# Mutating a minibinder against a DUF3263 domain-containing protein

The target is a DUF3263 domain-containing protein.

Target sequence: MALGGEESEQRRRFADSLRHADVSIEELWLRYFTLGGHAGQFEVEAYIHGAIALPALQRDILAHALNERLDELHSGAPRAPYSVDSPREAPDQTPDDEAGGQAGGGPEKESGER

Starting binder sequence: SLSEETKERIKEQAKDYFIYGLKNYGESPDEVVERFKDLVKDYGPDESERVKLFLKFLKEIAEEYKEAEAAA

Folding the sequences together gives this model.
């Protein structure tokens, strides 16, 4: 089933924001992994190039990782969007909760998955 | 604190990272581990339990690979 309209738009805008971030794929992947991301570096790279899809939660974690980097750079570039709705109403994981405080467990366990 | 399912996923992620380093970067087992350590160091504070566990598995995988090569 090709329900990728929203995913394709999220990916396209993500890729646009990434062009302004001056961040390596490895660095982006590590941030994503630390936030609880499940995809490997291969899959993240493939998603960025439009070769594969990722589930909404994984796309949102990746978007947050990029936005953290853009904030660190004080970039005026548009931020990467979250899936479908308002980013603040997106899935319950919070990157700061996991990255900044080191919550001591994968975000998926403590961010409402269990 | 991490579930067994999460630990297994992290182990698979570490395996994929290791294989990628060997195949795509032509790295030795020790070079893969060192590159990850450098990546974590550059990213900033790395008290993440997920990162610690990933590194633990990555080191184990590298040692097992070296042992297998030495036995061949």
């Amino acid at each position: 089933m090709a329900l990728g309209g929203e995913e394709s738009e999220q990916r396209r805008r993500f890729a646009d924001s990434l062009r302004h971030a001056d961040v390596s794929i490895e660095e982006l992947w590590l941030r994503y992994f630390t936030l609880g991301g499940h995809a490997g570096q291969f899959e993240v790279e493939a998603y960025i190039h439009g070769a594969i899809a990722l589930p909404a939660l994984q796309r949102d974690i990746l978007a947050h990782a990029l936005n953290e980097r853009l904030d660190e750079l004080h970039s005026g570039a548009p931020r990467a969007p979250y899936s479908v709705d308002s980013p603040r109403e997106a899935p319950d994981q919070t990157p700061d909760d996991e990255a900044g405080g080191q919550a001591g467990g994968g975000p998926e366990k403590e961010s409402g998955e269990r | 604190s991490l579930s067994e399912e999460t630990k297994e996923r992290i182990k698979e992620q570490a395996k994929d990272y290791f294989i990628y380093g060997l195949k795509n970067y032509g790295e030795s087992p020790d070079e893969v581990v060192e590159r990850f350590k450098d990546l974590v160091k550059d990213y900033g504070p790395d008290e993440s339990e997920r990162v610690k566990l990933f590194l633990k598995f990555l080191k184990e995988i590298a040692e097992e690979y070296k042992e297998a090569e030495a036995a061949a």

All structures and outcomes here are computer predictions, and none has been confirmed by experiment.

## F36Q and F54S

Do F36Q and F54S reduce the binder's affinity for the target?

Yes, predicted affinity falls sharply relative to the parent sequence, meaning the best design so far, here the starting binder. The parent's F36 rests against target W29 and L30, and its F54 against W29 and F33. The mutant cannot be placed reliably on the target. Polar side chains probably cover this hydrophobic patch poorly, though the two mutations may also weaken the binder's core.

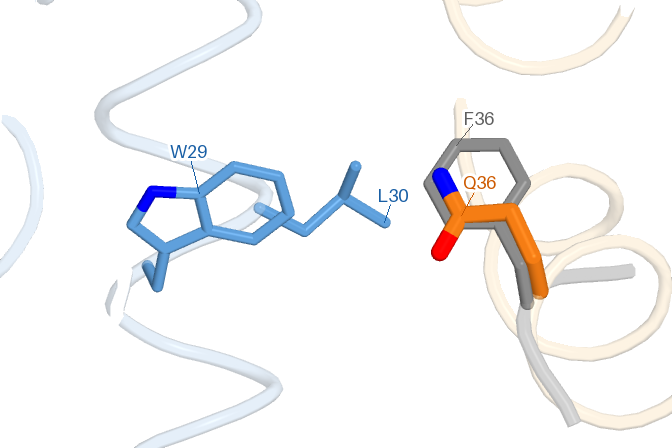
F36Q, laid onto the parent's pose, near target W29 and L30, with the old side chain gray, the new one orange and target residues blue. Only one of the repeated predictions is pictured each time, with dashes for its possible hydrogen bonds; the description keeps to bonds found in a majority of the models.

## V40A and E49P

Would V40A and E49P leave the binder binding any differently from the parent sequence?

No, predicted binding is essentially the same, and the parent stays. Shortening binder V40 to alanine nearly removes its contact with target L30, while position 49 has no consistent target contact either way. Elsewhere, binder Y43 reaches target T34 and binder Q13 loses its packing against target H38. The valine's contact appears dispensable in this setting.

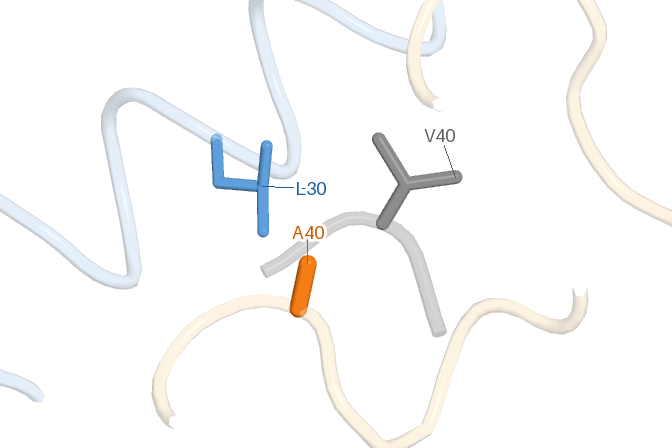
V40A beside target L30.

## E5V and Y43M

Do E5V and Y43M give the target a stronger partner than the parent sequence?

No, a weaker one is predicted, so neither is kept. Binder position 5 makes no lasting contact. Methionine at 43 keeps the tyrosine's contacts with target L30 and R31 and adds E27, but binder Q13 and V40 lose their packing against target H38 and L30, respectively. Those losses may outweigh the added reach.

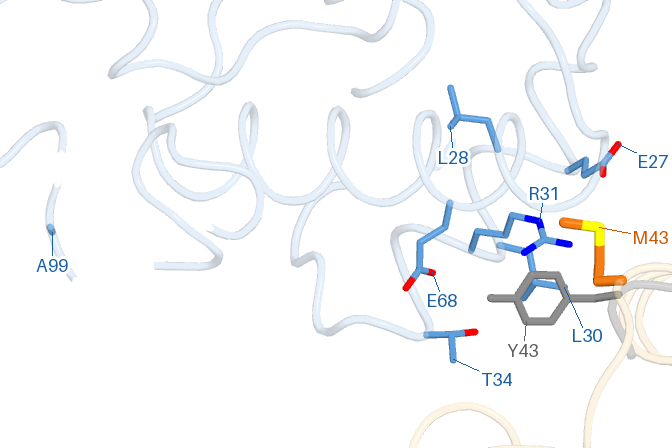
Y43M with nearby target residues, including E27, L30 and R31.

## E5R and R50I

Is affinity reduced by E5R and R50I?

Yes, predicted affinity drops steeply, and the mutant is dropped. The parent's R50 lies against target F33 and G36 and hydrogen-bonds to the backbone of F33 and G37. The mutant has no dependable binding pose. Isoleucine's side chain cannot make those bonds, so it is a likelier cause than the change at position 5, which has no steady role at the interface.

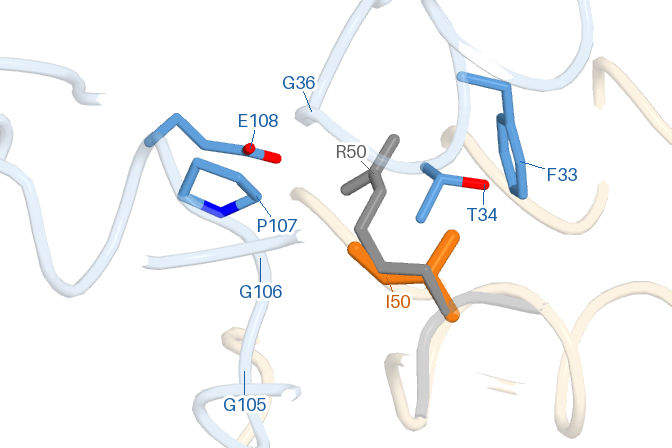
R50I, laid onto the parent's pose, near target F33, T34 and G36.

## V51Y and F54L

Would V51Y and F54L change how the binder holds the target?

Yes, it is predicted to hold more weakly, so the parent stands. Leucine at 54 still meets target W29 and F33, but tyrosine at 51 only grazes F33, which the valine sat against. New contacts from binder D16 and I19 to target G40, Q41 and F42 do not compensate. Tyrosine may be too bulky for the valine's place.

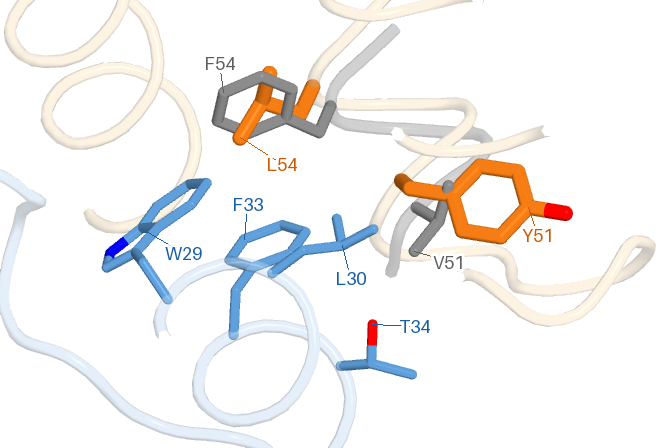
V51Y and F54L with target W29, L30, F33 and T34.

## Y20F and S48G

Could Y20F and S48G make a stronger partner for the target?

No, the modelled partner is weaker and is set aside. Phenylalanine at binder position 20 keeps the tyrosine's contact with target F42, and glycine at 48 loses only a faint touch on target T34. These contacts hardly explain the decline, although glycine could loosen the binder's loop.

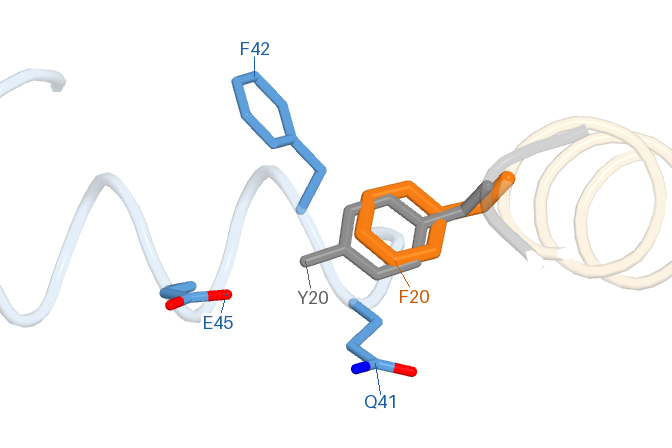
Y20F near target Q41, F42 and E45.

## F36W and E49D

Do F36W and E49D lower affinity?

Yes, computed affinity is far lower, and the parent remains. Tryptophan at 36 keeps target W29 and L30 and also reaches F33, but binder Y17 loses its contact with W29. Position 49 still has no stable contact. The larger ring may crowd its neighbors, so touching more of the target need not mean fitting it better.

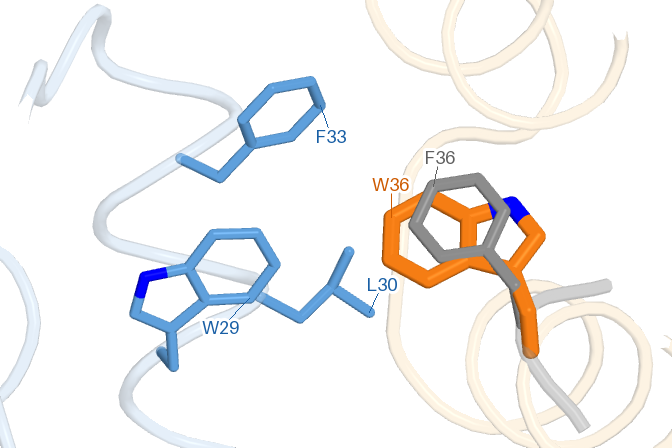
F36W against target W29, L30 and F33.

## Q13N and R50K

Would the binder behave any differently with Q13N and R50K?

Yes, it is expected to bind much more weakly, so both are discarded. The parent's Q13 touches target F33 and H38 and hydrogen-bonds to the backbone of G37 and H38, next to the backbone bonds of binder R50. The mutant finds no convincing pose. Asparagine is shorter than glutamine, and lysine lacks arginine's broad array of hydrogen-bond donors, so either could spoil an exact fit.

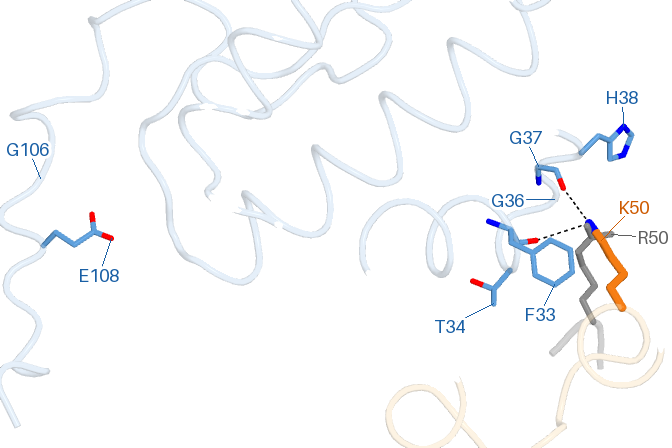
R50K near target F33, G36, G37 and H38.

## Y25H and R50L

Does the target gain a stronger partner from Y25H and R50L?

No, a far weaker one is predicted, and the parent is retained. Binder position 25 goes from brushing target E26 and Q41 to brushing only E26. Leucine at 50 contacts target F33 and T34, but the arginine's backbone bonds are gone. The binder shifts, and its D16 gains a bond to the backbone of target F42. Hydrophobic contact seems a poor substitute for the arginine's bonds.

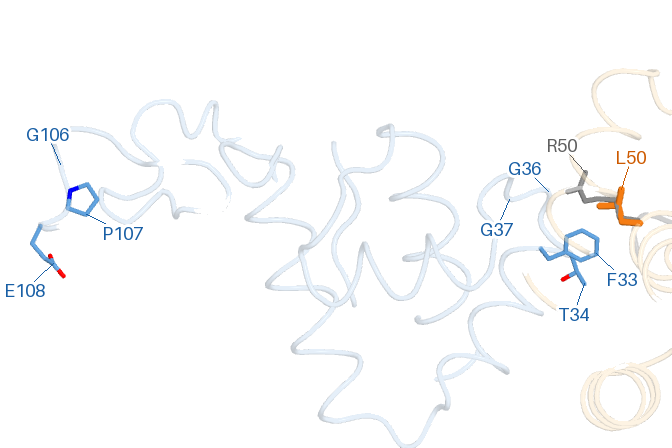
R50L near target F33, T34, G36 and G37.

## L2V and R9L

Do L2V and R9L cost the binder affinity?

Yes, predicted affinity decreases, so the parent stays. Binder position 2 has no regular target contact, leucine at 9 leans on target H38 as the arginine did, and binder P45 gains target T34. The contacts leave the loss unexplained, though the arginine's positive charge may suit this acidic target.

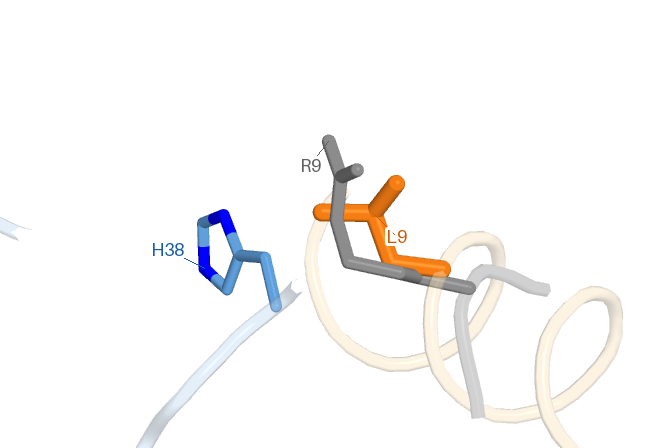
R9L beside target H38.

## Y17R and Y43F

Would Y17R and Y43F make any difference to binding?

Yes, modelled binding is much weaker, and neither carries forward. Binder position 17 trades its contact with target W29 for a hydrogen bond to Q41. Position 43 leaves target L30 and R31 for E27, and binder V40 also loses L30. The new bond probably cannot repay the lost hydrophobic contact, but the two mutations' shares are unknown.

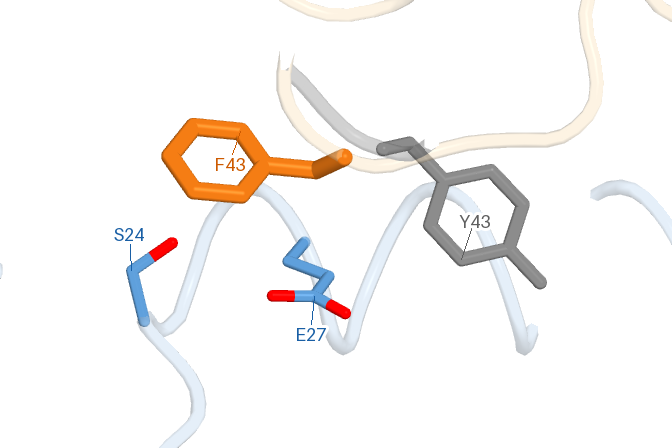
Y43F near target S24 and E27, with the old binder laid onto the new pose.

## Y17A and Y43V

Do Y17A and Y43V offer the target a stronger partner?

Yes, a stronger one is predicted, and this mutant becomes the parent sequence. Alanine at 17 gives up target W29 and just skims Q41, while valine at 43 keeps target L30 and R31. The binder shifts: its Q13 reaches W29, and its D16 meets target G40 and hydrogen-bonds to the Q41 backbone. Binder F36, L39 and V40 lose L30. Removing the two large rings may let the binder settle into a better position.

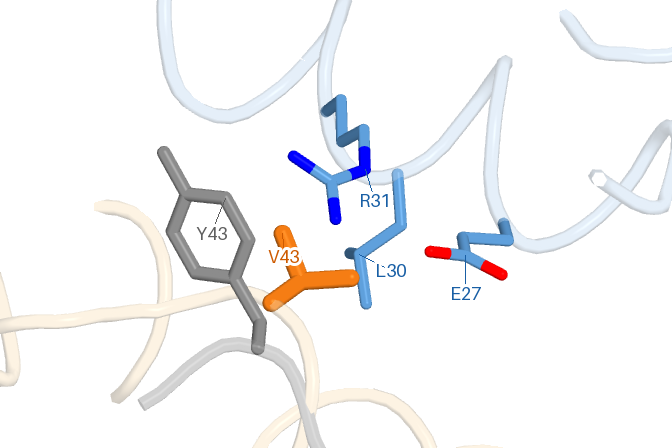
Y43V near target E27, L30 and R31, with the old binder laid onto the new pose.

## I19L and K23I

Do I19L and K23I reduce affinity?

No, predicted affinity increases, and both join the parent sequence. Binder position 19 eases from firm to light contact with target F42, and position 23, previously without a steady contact, now touches that ring lightly. Hydrophobic surroundings could suit F42, but such small contact changes do not clearly explain the gain.

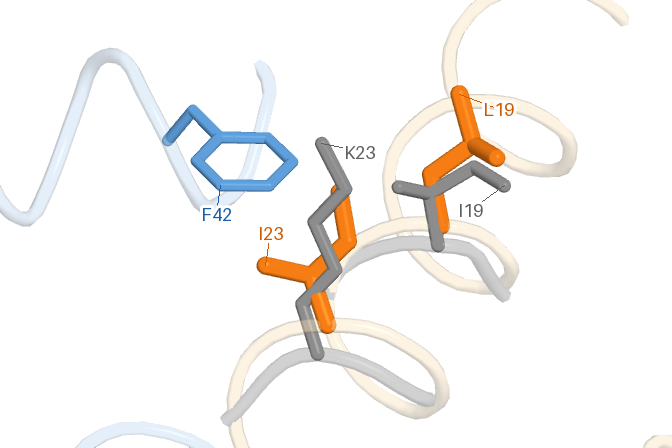
I19L and K23I around target F42.

## D16Q and Y20F

Would D16Q and Y20F alter binding compared with the parent sequence?

No, computed binding is about equal, so the parent is kept. Glutamine at 16 retains the aspartate's contacts with target G40 and Q41 and adds packing and a backbone hydrogen bond at F42, which binder L19 also meets more fully. The parent's Y20 now lies against target Q41, F42 and E45 and hydrogen-bonds to E45. Phenylalanine keeps the packing but loses that bond, so gains and losses may cancel.

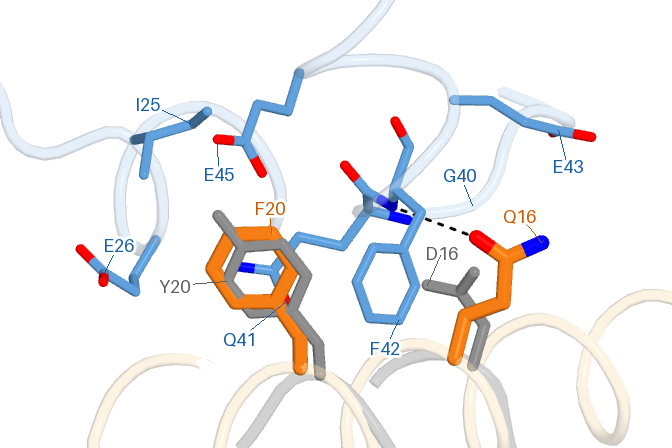
D16Q and Y20F near target G40, Q41, F42 and E45.

## Y20L and L39V

Would the target find a stronger partner with Y20L and L39V?

No, the predicted partner is far weaker and is not adopted. In the parent, binder Y20 spans target Q41, F42 and E45, and binder L39 rests on target E26. No trustworthy pose emerges for the mutant. Leucine lacks the tyrosine's flat ring and hydroxyl, and valine shortens the reach from position 39. Either could be responsible.

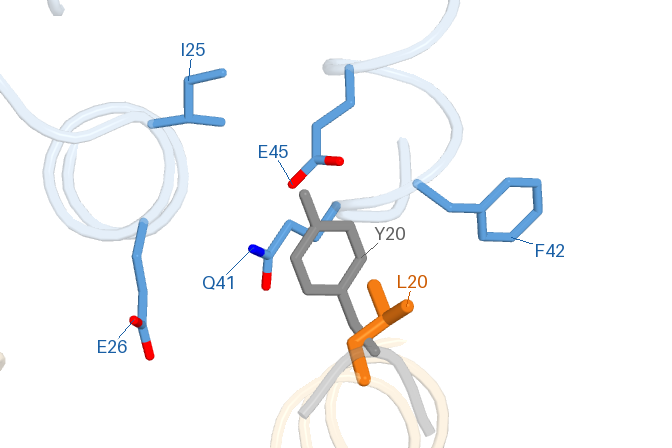
Y20L near target Q41, F42 and E45.

## E47Q and F54L

Does affinity decline with E47Q and F54L?

No, predicted affinity holds steady, and the parent is unchanged. Binder position 47 has no persistent contact, leucine at 54 keeps target W29 and F33, and binder A17 now meets W29. Leucine thus seems adequate here. That points to V51Y in the earlier decline involving F54L, although the parent has changed since then.

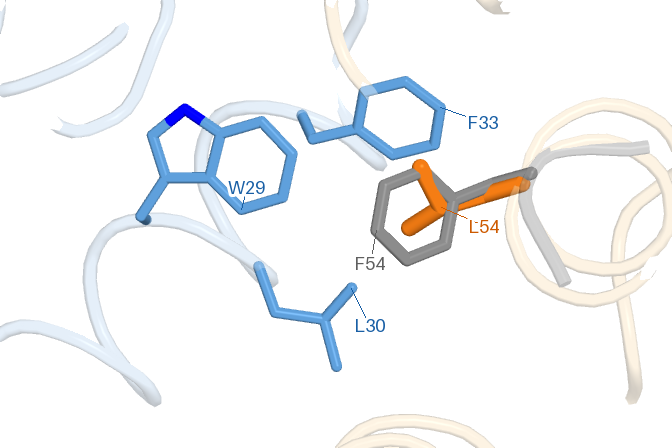
F54L with target W29, L30 and F33.

## Y25W and R50I

Would Y25W and R50I leave binding any different?

Yes, far weaker binding is predicted, so the parent stands. Its Y25 now lies against target E26 and hydrogen-bonds to it, while its R50 contacts target F33 and G36 and bonds to the F33 backbone. The mutant has no well-defined pose. Both bonding groups are replaced, but every mutant lacking R50 has fared badly, making its loss a likely contributor.

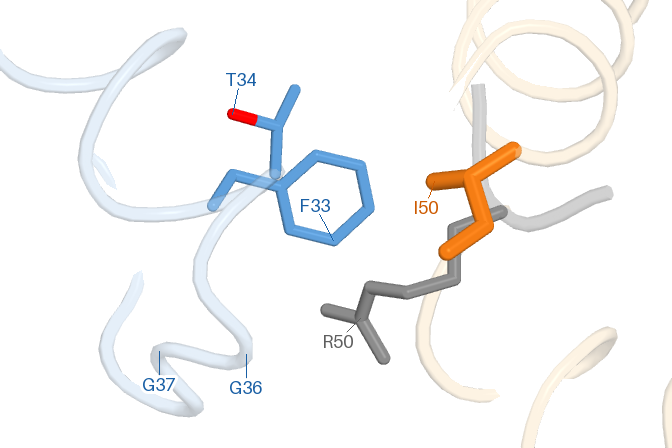
R50I, near target F33, T34, G36 and G37.

## V43L and P45Y

Do V43L and P45Y give the target a stronger partner than the parent sequence?

Yes, the computed partner is stronger, and both mutations are kept. Leucine at 43 holds target L30 and R31 and extends to E27. The binder's loop had no steady contact from P45, but tyrosine there covers target L30, R31 and T34. Binder V51 also gains contact with target F33. Fuller coverage of this target helix probably helps, though neither mutation can be credited alone.

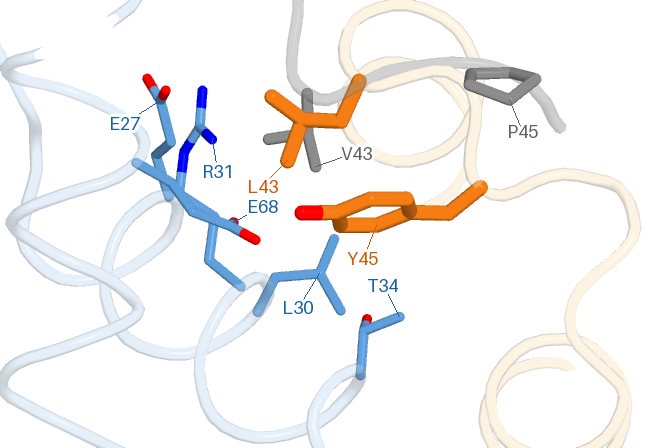
V43L and P45Y against target E27, L30, R31 and T34.

## The resulting binder

The best design carries Y17A, I19L, K23I, Y43L and P45Y relative to the start. It is predicted to bind far more strongly than the starting binder, with a confidently modelled interface.

Final sequence: SLSEETKERIKEQAKDAFLYGLINYGESPDEVVERFKDLVKDLGYDESERVKLFLKFLKEIAEEYKEAEAAA

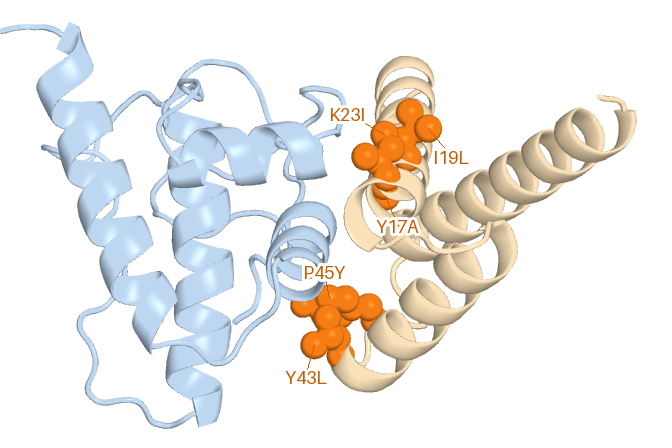
The final complex, with the target pale blue, the binder pale orange and side chains that differ from the start as orange spheres.

## What does this target want from a binder?

The predictions favor hydrophobic cover for target W29, L30 and F33, supplied by binder I10, F36, L39, V51 and F54. Size seems to matter: they favor phenylalanine at 36, valine at 51, and phenylalanine or leucine at 54. Leucine at 43 with tyrosine at 45 extends the cover across target E27, R31 and T34.

They also favor hydrogen bonds to the target's backbone at F33 and from G37 to F42, made by binder R50, Q13 and D16, with glutamine apparently acceptable at 16. Binder R9 sits beside target H38. An aromatic ring at 20 suits target F42, and tyrosines at 20 and 25 add bonds to target E45 and E26. Alanine at 17, leucine at 19 and isoleucine at 23 belong to the favored combination.

Because the mutations came in pairs, the warnings are inferences. The predictions argue most consistently against replacing R50, even with lysine. They also disfavor making 36 and 54 polar, enlarging 36 or 51, and the pairs that shorten Q13, remove R9, put arginine at 17 or take the ring from position 20.